The binder covers a loop-rich surface of N-(5'-phosphoribosyl)anthranilate isomerase from Microcystis aeruginosa, where charged side chains and exposed backbone lie beside a stretch rich in proline. It is a 94-residue minibinder that meets this surface with its first two helices.

Target sequence: MRIKICGITQPDQGRAIATCGATALGFILVPSSPRYVKIEQINAITAAIPDKIDFIGVFADEQPEIIQQIIVKTPLTSVQLHGKESPEYCQRLRQLLPDREIIKALRIKDRESWEKSAIYFNSVDTLLLDAYHPQLLGGTGHTLDWQALASFSPPLPWFLAGGLNPDNISEALTRLHPQGIDVSSGVERSPGDKDLKKVALLLERLQKFRDQ

Starting design: MSVEQRLRREFWREKRRLFSEFLRRAREEGITDEELQQRLLFIGNEVFLDYRFRLRRAIRRGASEEELRRIIREMEEALVRAYEDFIERVRRSR

Predicted starting complex, target first:
């Protein structure tokens, strides 16, 4: 199982999270984000992290040529596209970066958004499926979204994302069978400041699901 | 383009080619159930990730072009074996 902790901003936290058993670290390259990091910060954070860890750059509606320029100056292994990038955009990016993983983030609300996700199956390597709906509800805000994903079987590897934390991860993985998970705010004290105790608890609760 | 860069591009190209080929072959063998198709692809992706880490480590060690090409060939063979074994297992269970 791939375990991605996104929004890394501090070198000591990046190292500790990798040591804890995360398999991927996410770096936000969207300037409007409170978790935004520059190339120099990415290089400082990754300098002492093992080769087993994937470094995923997160972009939204950036020019593919600018993504290429950033990727070649960093140890980033993967590009996550979190905007409204089309399949044609993804194909263009694959031509520019044929040796990097291309991840398309999609919000899945219902069967229609599911059908729309199929247009990406031949242009990206991995999906990231956001099941979080902060405007739903009432309750936990995420229960309906997981049910909408329960019958989802794309012909691609995928990360489950959206509101995951140590308290709900076991229920999510009982209902869903993603190849990986993506966690950001659910293990933070504040935006861009990871709570290493919450990260350790998350990874402890994931142990049951990693063993088989 | 450096040898390393060319071989990383070849590695990803072969993975993407085999993924598409075996998804097509599974459908031709009558494996049209989406859950079975997803299981096939997850098996292949687990093999791919192992070889991706092997290739990355070998590059960091300064491995020869011959060793890097061997890792690529071994990845291709392991993917083919994993995909064929799964398709055969499903075929026998029908």
């Amino acid at each position: 199982m791939r375990i991605k902790i996104c929004g890394i901003t501090q070198p000591d936290q990046g190292r500790a999270i990798a040591t804890c058993g995360a398999t991927a670290l996410g770096f936000i390259l969207v300037p409007s984000s409170p978790r935004y990091v520059k190339i120099e910060q990415i290089n400082a954070i990754t300098a002492a992290i093992p080769d087993k860890i994937d470094f995923i750059g997160v972009f939204a509606d950036e020019q593919p040529e600018i993504i290429q320029q950033i990727i070649v100056k960093t140890p980033l292994t993967s590009v996550q596209l979190h905007g409204k990038e089309s399949p044609e955009y993804c194909q263009r990016l694959r031509q520019l970066l044929p040796d990097r993983e291309i991840i398309k983030a999609l919000r899945i609300k219902d069967r229609e958004s599911w059908e729309k996700s199929a247009i990406y199956f031949n242009s990206v390597d991995t999906l990231l499926l956001d099941a979080y709906h902060p405007q739903l509800l009432g309750g936990t805000g995420h229960t309906l979204d997981w049910q909408a994903l329960a019958s989802f079987s794309p012909p691609l590897p995928w990360f489950l994302a959206g509101g995951l934390n140590p308290d709900n991860i076991s229920e999510a993985l009982t209902r869903l069978h993603p190849q990986g998970i993506d966690v950001s705010s659910g293990v933070e004290r504040s935006p861009g400041d990871k709570d290493l105790k919450k990260v350790a608890l998350l990874l402890e609760r994931l142990q049951k699901f990693r063993d088989q | 383009m450096s040898v390393e860069q060319r071989l990383r591009r070849e590695f990803w190209r072969e993975k993407r080619r085999l993924f598409s080929e075996f998804l097509r072959r599974a459908r031709e063998e009558g494996i049209t159930d989406e859950e079975l198709q997803q299981r096939l692809l997850f098996i292949g992706n687990e093999v791919f990730l192992d070889y991706r880490f092997r290739l990355r480590r070998a590059i960091r060690r300064g491995a020869s072009e011959e060793e890097l090409r061997r890792i690529i060939r071994e990845m291709e063979e392991a993917l083919v074996r994993a995909y064929e074994d799964f398709i055969e297992r499903v075929r026998r269970s029908r």

The binder's helix 1 lies over the target's P98 to E101 and D125. Helix 2 runs from the target's S153 to P157 loop, past Q179 and R2, to D51 and D54. All structures and binding effects here come from computation, with nothing measured. Each round mutates the working design, meaning the best binder so far.

## Round 1: R16M

The binder's R16, on helix 1, hydrogen-bonds to the backbone of the target's P98 and R100, forms a salt bridge with D125, and rests against the like-charged R94. Once R16M is in the sequence, predicted affinity is far lower.

The variant has no reliable docked arrangement, so its contacts cannot be read. Methionine is long and flexible but lacks arginine's charge and hydrogen-bond donors, which probably help anchor this helix. R16 stays.

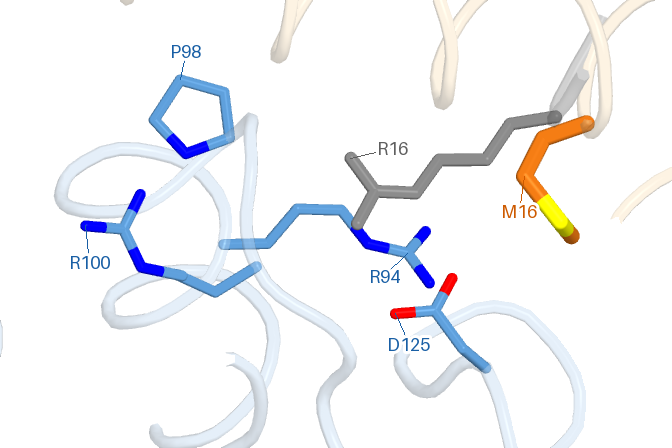
R16M laid onto the earlier design's pose, with the old side chain gray, the new one orange, and the target's R94, P98, R100 and D125 blue. The close-ups each come from a single predicted structure, whose polar contacts are dashed; the text counts only contacts that most of the models share.

## Round 2: L49D

On helix 2, the binder's L49 lies against the target's R2. If L49D is introduced, the computed verdict for binding is a large impairment.

Aspartate might seem a natural partner for arginine, but D49 makes no lasting contact with the target. The binder shifts, gaining contacts at the target's S153 while its R52 loses a salt bridge to E101. Leucine probably suits the hydrocarbon stem of R2, whereas a short carboxylate is costly to shield from water. The mutation is dropped.

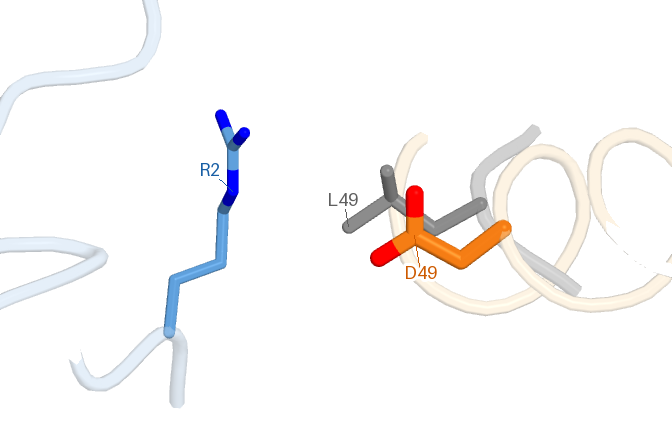
L49D beside the target's R2.

## Round 3: R56L

Further along helix 2, the binder's R56 hydrogen-bonds to the backbone of the target's D51 and forms a salt bridge with D54. Following R56L, this binder is predicted to bind more weakly.

L56 finds no consistent partner. A nonpolar side chain can replace neither interaction and likely has little to offer this acidic patch, so arginine remains.

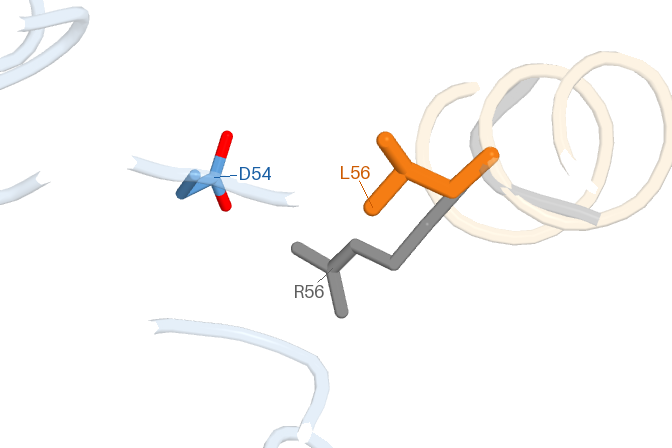
R56L near the target's D54, with the old binder laid onto the new pose.

## Round 4: R56K

Lysine now replaces the same arginine, the one linked to the target's D51 backbone and D54. For the R56K variant, modelled affinity relative to the working design stays about level.

K56 only grazes the target's T23 and keeps neither original interaction. The contacts don't explain this tolerance, though a positive charge near the acidic patch may be enough. The working design is unchanged.

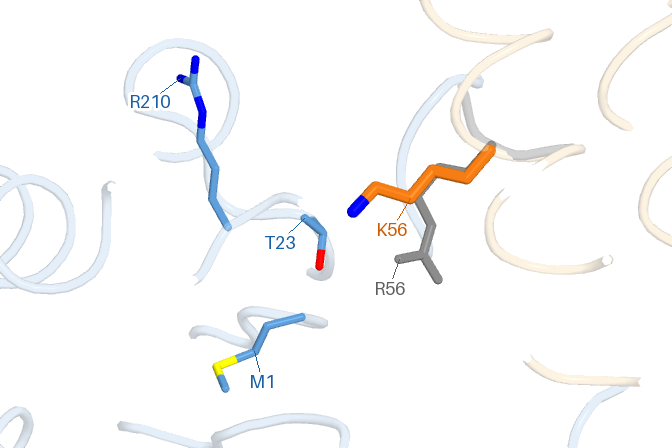
R56K with the target's M1, T23 and R210, the old binder laid onto the new pose.

## Round 5: F42N

The binder's F42, on helix 2, leans on the target's Q179. The F42N variant's affinity is estimated to be higher than that of the working design.

N42 still touches Q179, but the binder settles differently, adding contact between its R8 and the target's D99, and between its F53 and the target's D51. A small amide may suit the polar glutamine better than a bulky ring, although the gain could also come from the repositioning. F42N is carried forward.

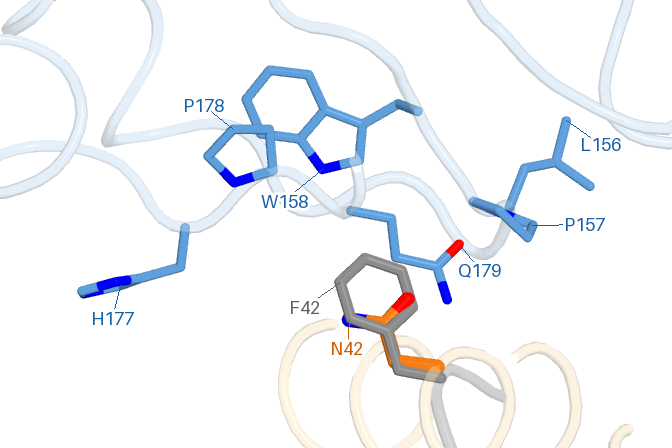
F42N with the target's Q179 and nearby L156, P157 and W158.

## Round 6: N45F

One helical turn along, the binder's N45 sits against the target's P157 and Q179. The prediction for N45F on this target is a probable improvement.

F45 keeps the P157 contact and reaches R2 in place of Q179. Elsewhere, the binder's Q38 gains a hydrogen bond to the target's P154 backbone, and its N42 gains one to Q179. An aromatic ring plausibly fits well between a proline and an arginine, both of which offer it broad surfaces. N45F joins F42N in the working design.

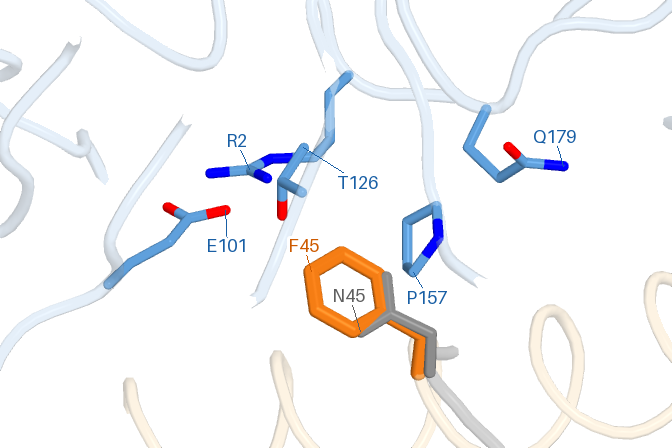
N45F among the target's R2, E101, P157 and Q179.

## Round 7: K15R

The binder's K15, on helix 1, only brushes the target's D125. Once K15R is in the sequence, affinity is expected to be lower.

R15 lies against the target's P157, and the binder's F19, E34 and L41 pick up contacts along that loop. However, its R9 and W12 lose their hold on the target's D99, including W12's backbone hydrogen bond. The contacts gained apparently do not pay for those lost, so K15 stays.

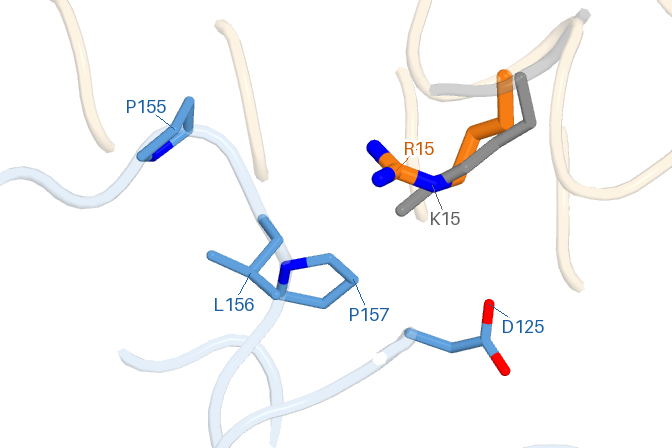
K15R with the target's D125 and P155 to P157, the old binder laid onto the new pose.

## Round 8: F53H

The binder's F53, on helix 2, rests on the target's D51 and K52. If F53H is introduced, the computed verdict is essentially no change in binding.

H53 stays against K52 and hydrogen-bonds to its backbone, but no longer touches D51. The new bond may roughly offset the lost packing. The working design keeps phenylalanine.

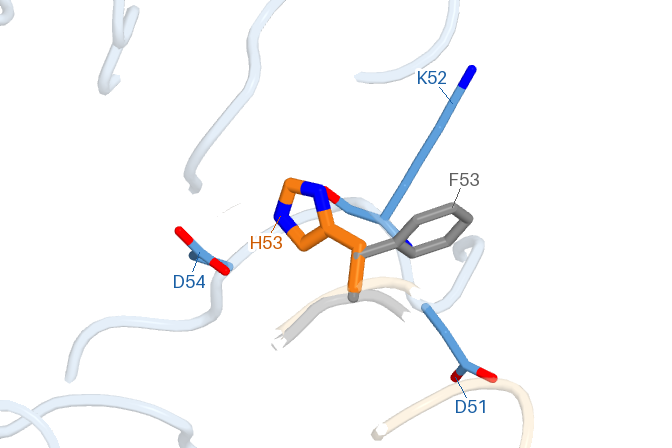
F53H beside the target's D51, K52 and D54.

## Round 9: W12K

The binder's W12, on helix 1, spreads across the target's D99, R100, E101 and D125 and hydrogen-bonds to the D99 backbone. Following W12K, the binder is modelled as binding more weakly.

K12 forms a salt bridge with D125 and hydrogen bonds to the P98 and R100 backbone. Yet the binder's R8 loses its salt bridge to the target's D99, and its R9 loses contact there too, despite new contacts from its Q5, F19 and E34. The broad indole probably seats this helix in a way a slender lysine cannot. W12 is retained.

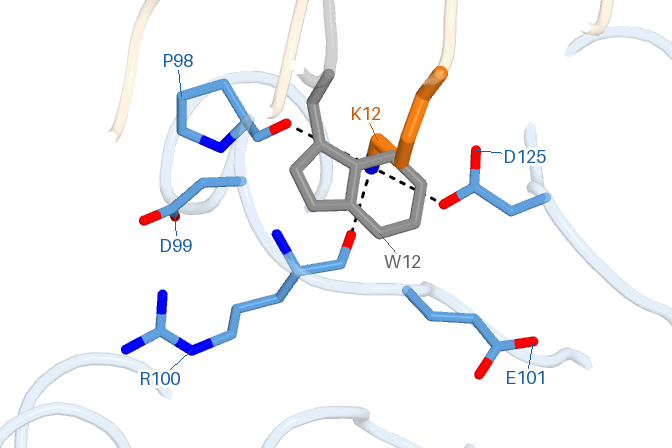
W12K against the target's P98 to E101 and D125.

## Round 10: R56H

In the current working design, the binder's R56 hydrogen-bonds to the backbone of the target's D51 and I53 and lies against D51 and T77. For the R56H variant, predicted affinity falls.

H56 keeps only the packing on D51. Further away, the binder's R8 loses its salt bridge to D99 and its N42 loses the hydrogen bond to Q179. Histidine is shorter and mostly neutral, so it likely lacks the reach and charge shared by arginine and lysine. It is not adopted.

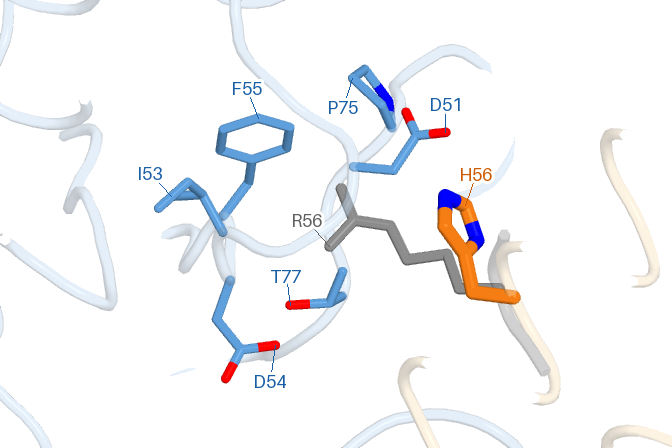
R56H with the target's D51, I53, D54 and T77.

## Round 11: R57I

The binder's neighboring R57 makes only glancing contact with the target's D51. The R57I variant's affinity is estimated to be close to that of the working design.

I57 packs against D51, while the binder's R56 loses its hydrogen bond to the target's I53 backbone. These effects may cancel, or this position may simply matter little. R57 stays.

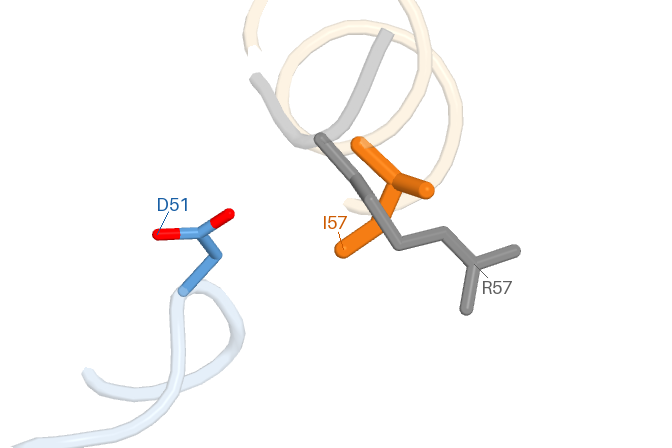
R57I beside the target's D51.

## Round 12: R56Q

Glutamine now replaces the binder's R56, which bonds to the target's D51 and I53 backbone and touches T77. For R56Q on this target, the prediction is a probable impairment.

Q56 merely skims D54 and T77, and the binder's Q38 switches its backbone hydrogen bond from the target's P154 to L156. Of the replacements tried at position 56, only lysine holds level, which suggests that a long, positively charged side chain matters more than polarity alone. Arginine is kept.

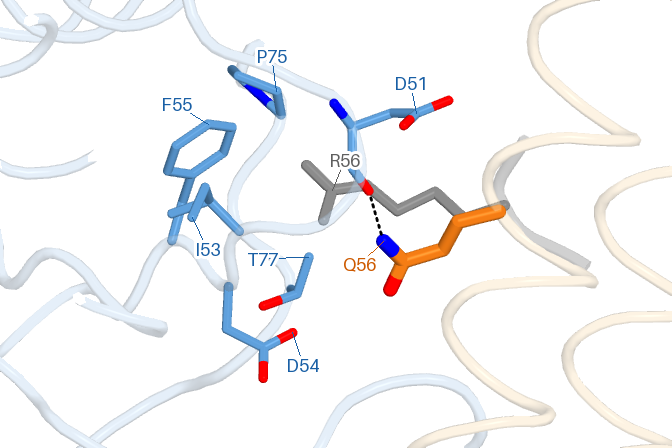
R56Q with the target's D51, I53, D54 and T77.

## Round 13: L41K

The binder's L41, on helix 2, sits on the target's P155. Once L41K is in the sequence, computed affinity is much lower.

K41 leaves P155, touches L156 and hydrogen-bonds to the P154 backbone, while the binder's Q38 loses its own bond to that backbone. One hydrogen bond thus replaces another, and a charge lands on a largely nonpolar loop, probably at a steep cost in lost hydration. The mutation is discarded.

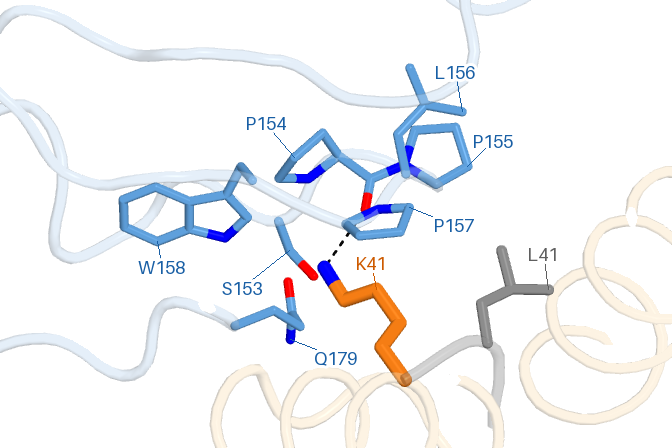
L41K along the target's S153 to W158 stretch.

## Round 14: L41V

Valine now replaces the binder's L41, whose partner is the target's P155. If L41V is introduced, the predicted verdict for binding is improvement.

Although smaller, V41 touches P155, L156 and P157, and the binder's L23 on helix 1 now reaches P155 too. A compact hydrophobic side chain likely lets the loop nestle closer to both helices without burying a charge. L41V is carried forward.

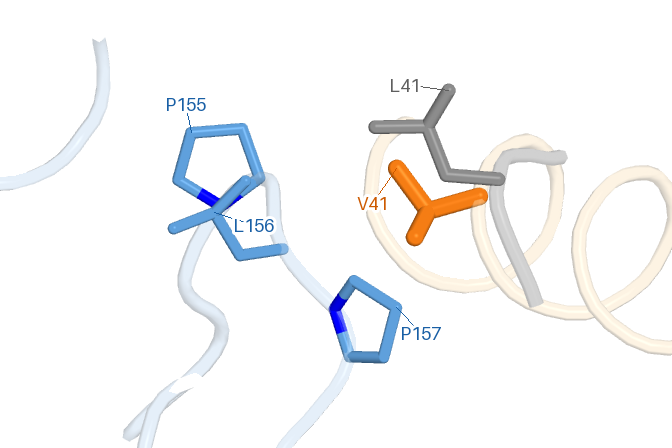
L41V against the target's P155, L156 and P157.

## Round 15: R16D

The binder's R16 still bonds to the target's P98 and R100 backbone, pairs with D125 and lies close to R94. Following R16D, the binder is expected to bind more weakly.

D16 keeps none of these contacts and puts a negative charge near the target's D125. The binder's R9 also comes away from D99, and its L23 from P155. As with methionine, losing arginine's donors and positive charge probably outweighs any relief from repulsion by R94. R16 remains.

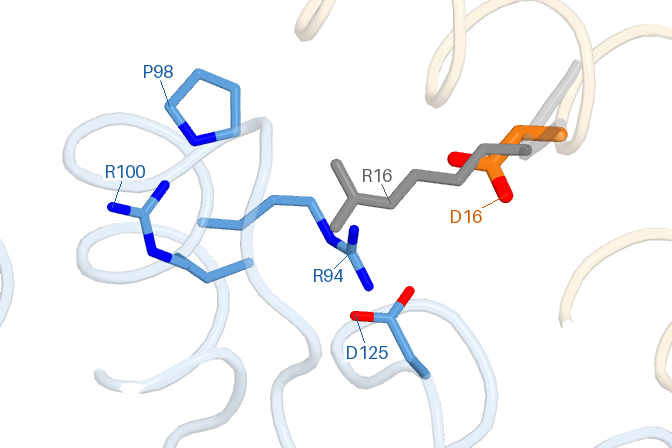
R16D with the target's R94, P98, R100 and D125.

## What this target wants

The best design overall carries L41V/F42N/N45F and is predicted to bind far better than the start.

Final design: MSVEQRLRREFWREKRRLFSEFLRRAREEGITDEELQQRLVNIGFEVFLDYRFRLRRAIRRGASEEELRRIIREMEEALVRAYEDFIERVRRSR

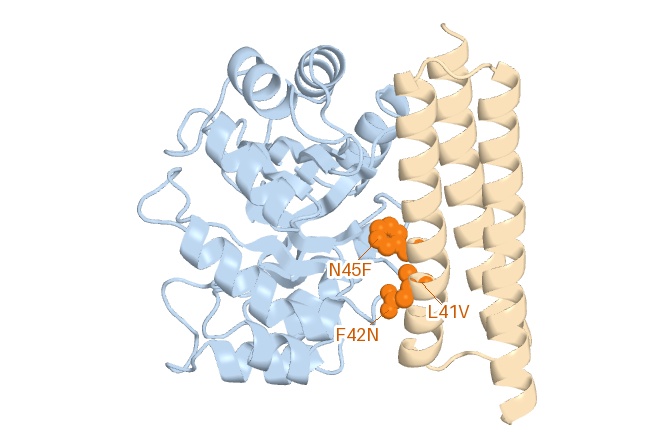
The whole final complex, with the target pale blue, the binder pale orange, and side chains that differ from the start as orange spheres.

On the binder's helix 1, the predictions favor a broad aromatic W12 over the target's D99 to E101, and R16 to engage the loop backbone and D125. On helix 2, they favor a compact hydrophobic V41 on the target's P155 to P157, a small polar N42 beside Q179, an aromatic F45 between P157 and R2, and a nonpolar L49 against R2. Binder position 56 does best with a long cation near the target's D51 and D54, while 53 tolerates histidine and 57 isoleucine.

The predictions argue against lysine at binder position 41, aspartate at 49, and giving up the positive charge at 16 or 56. They also disfavor swaps such as K15R and W12K, which add local contacts but loosen helix 1 from the target's D99.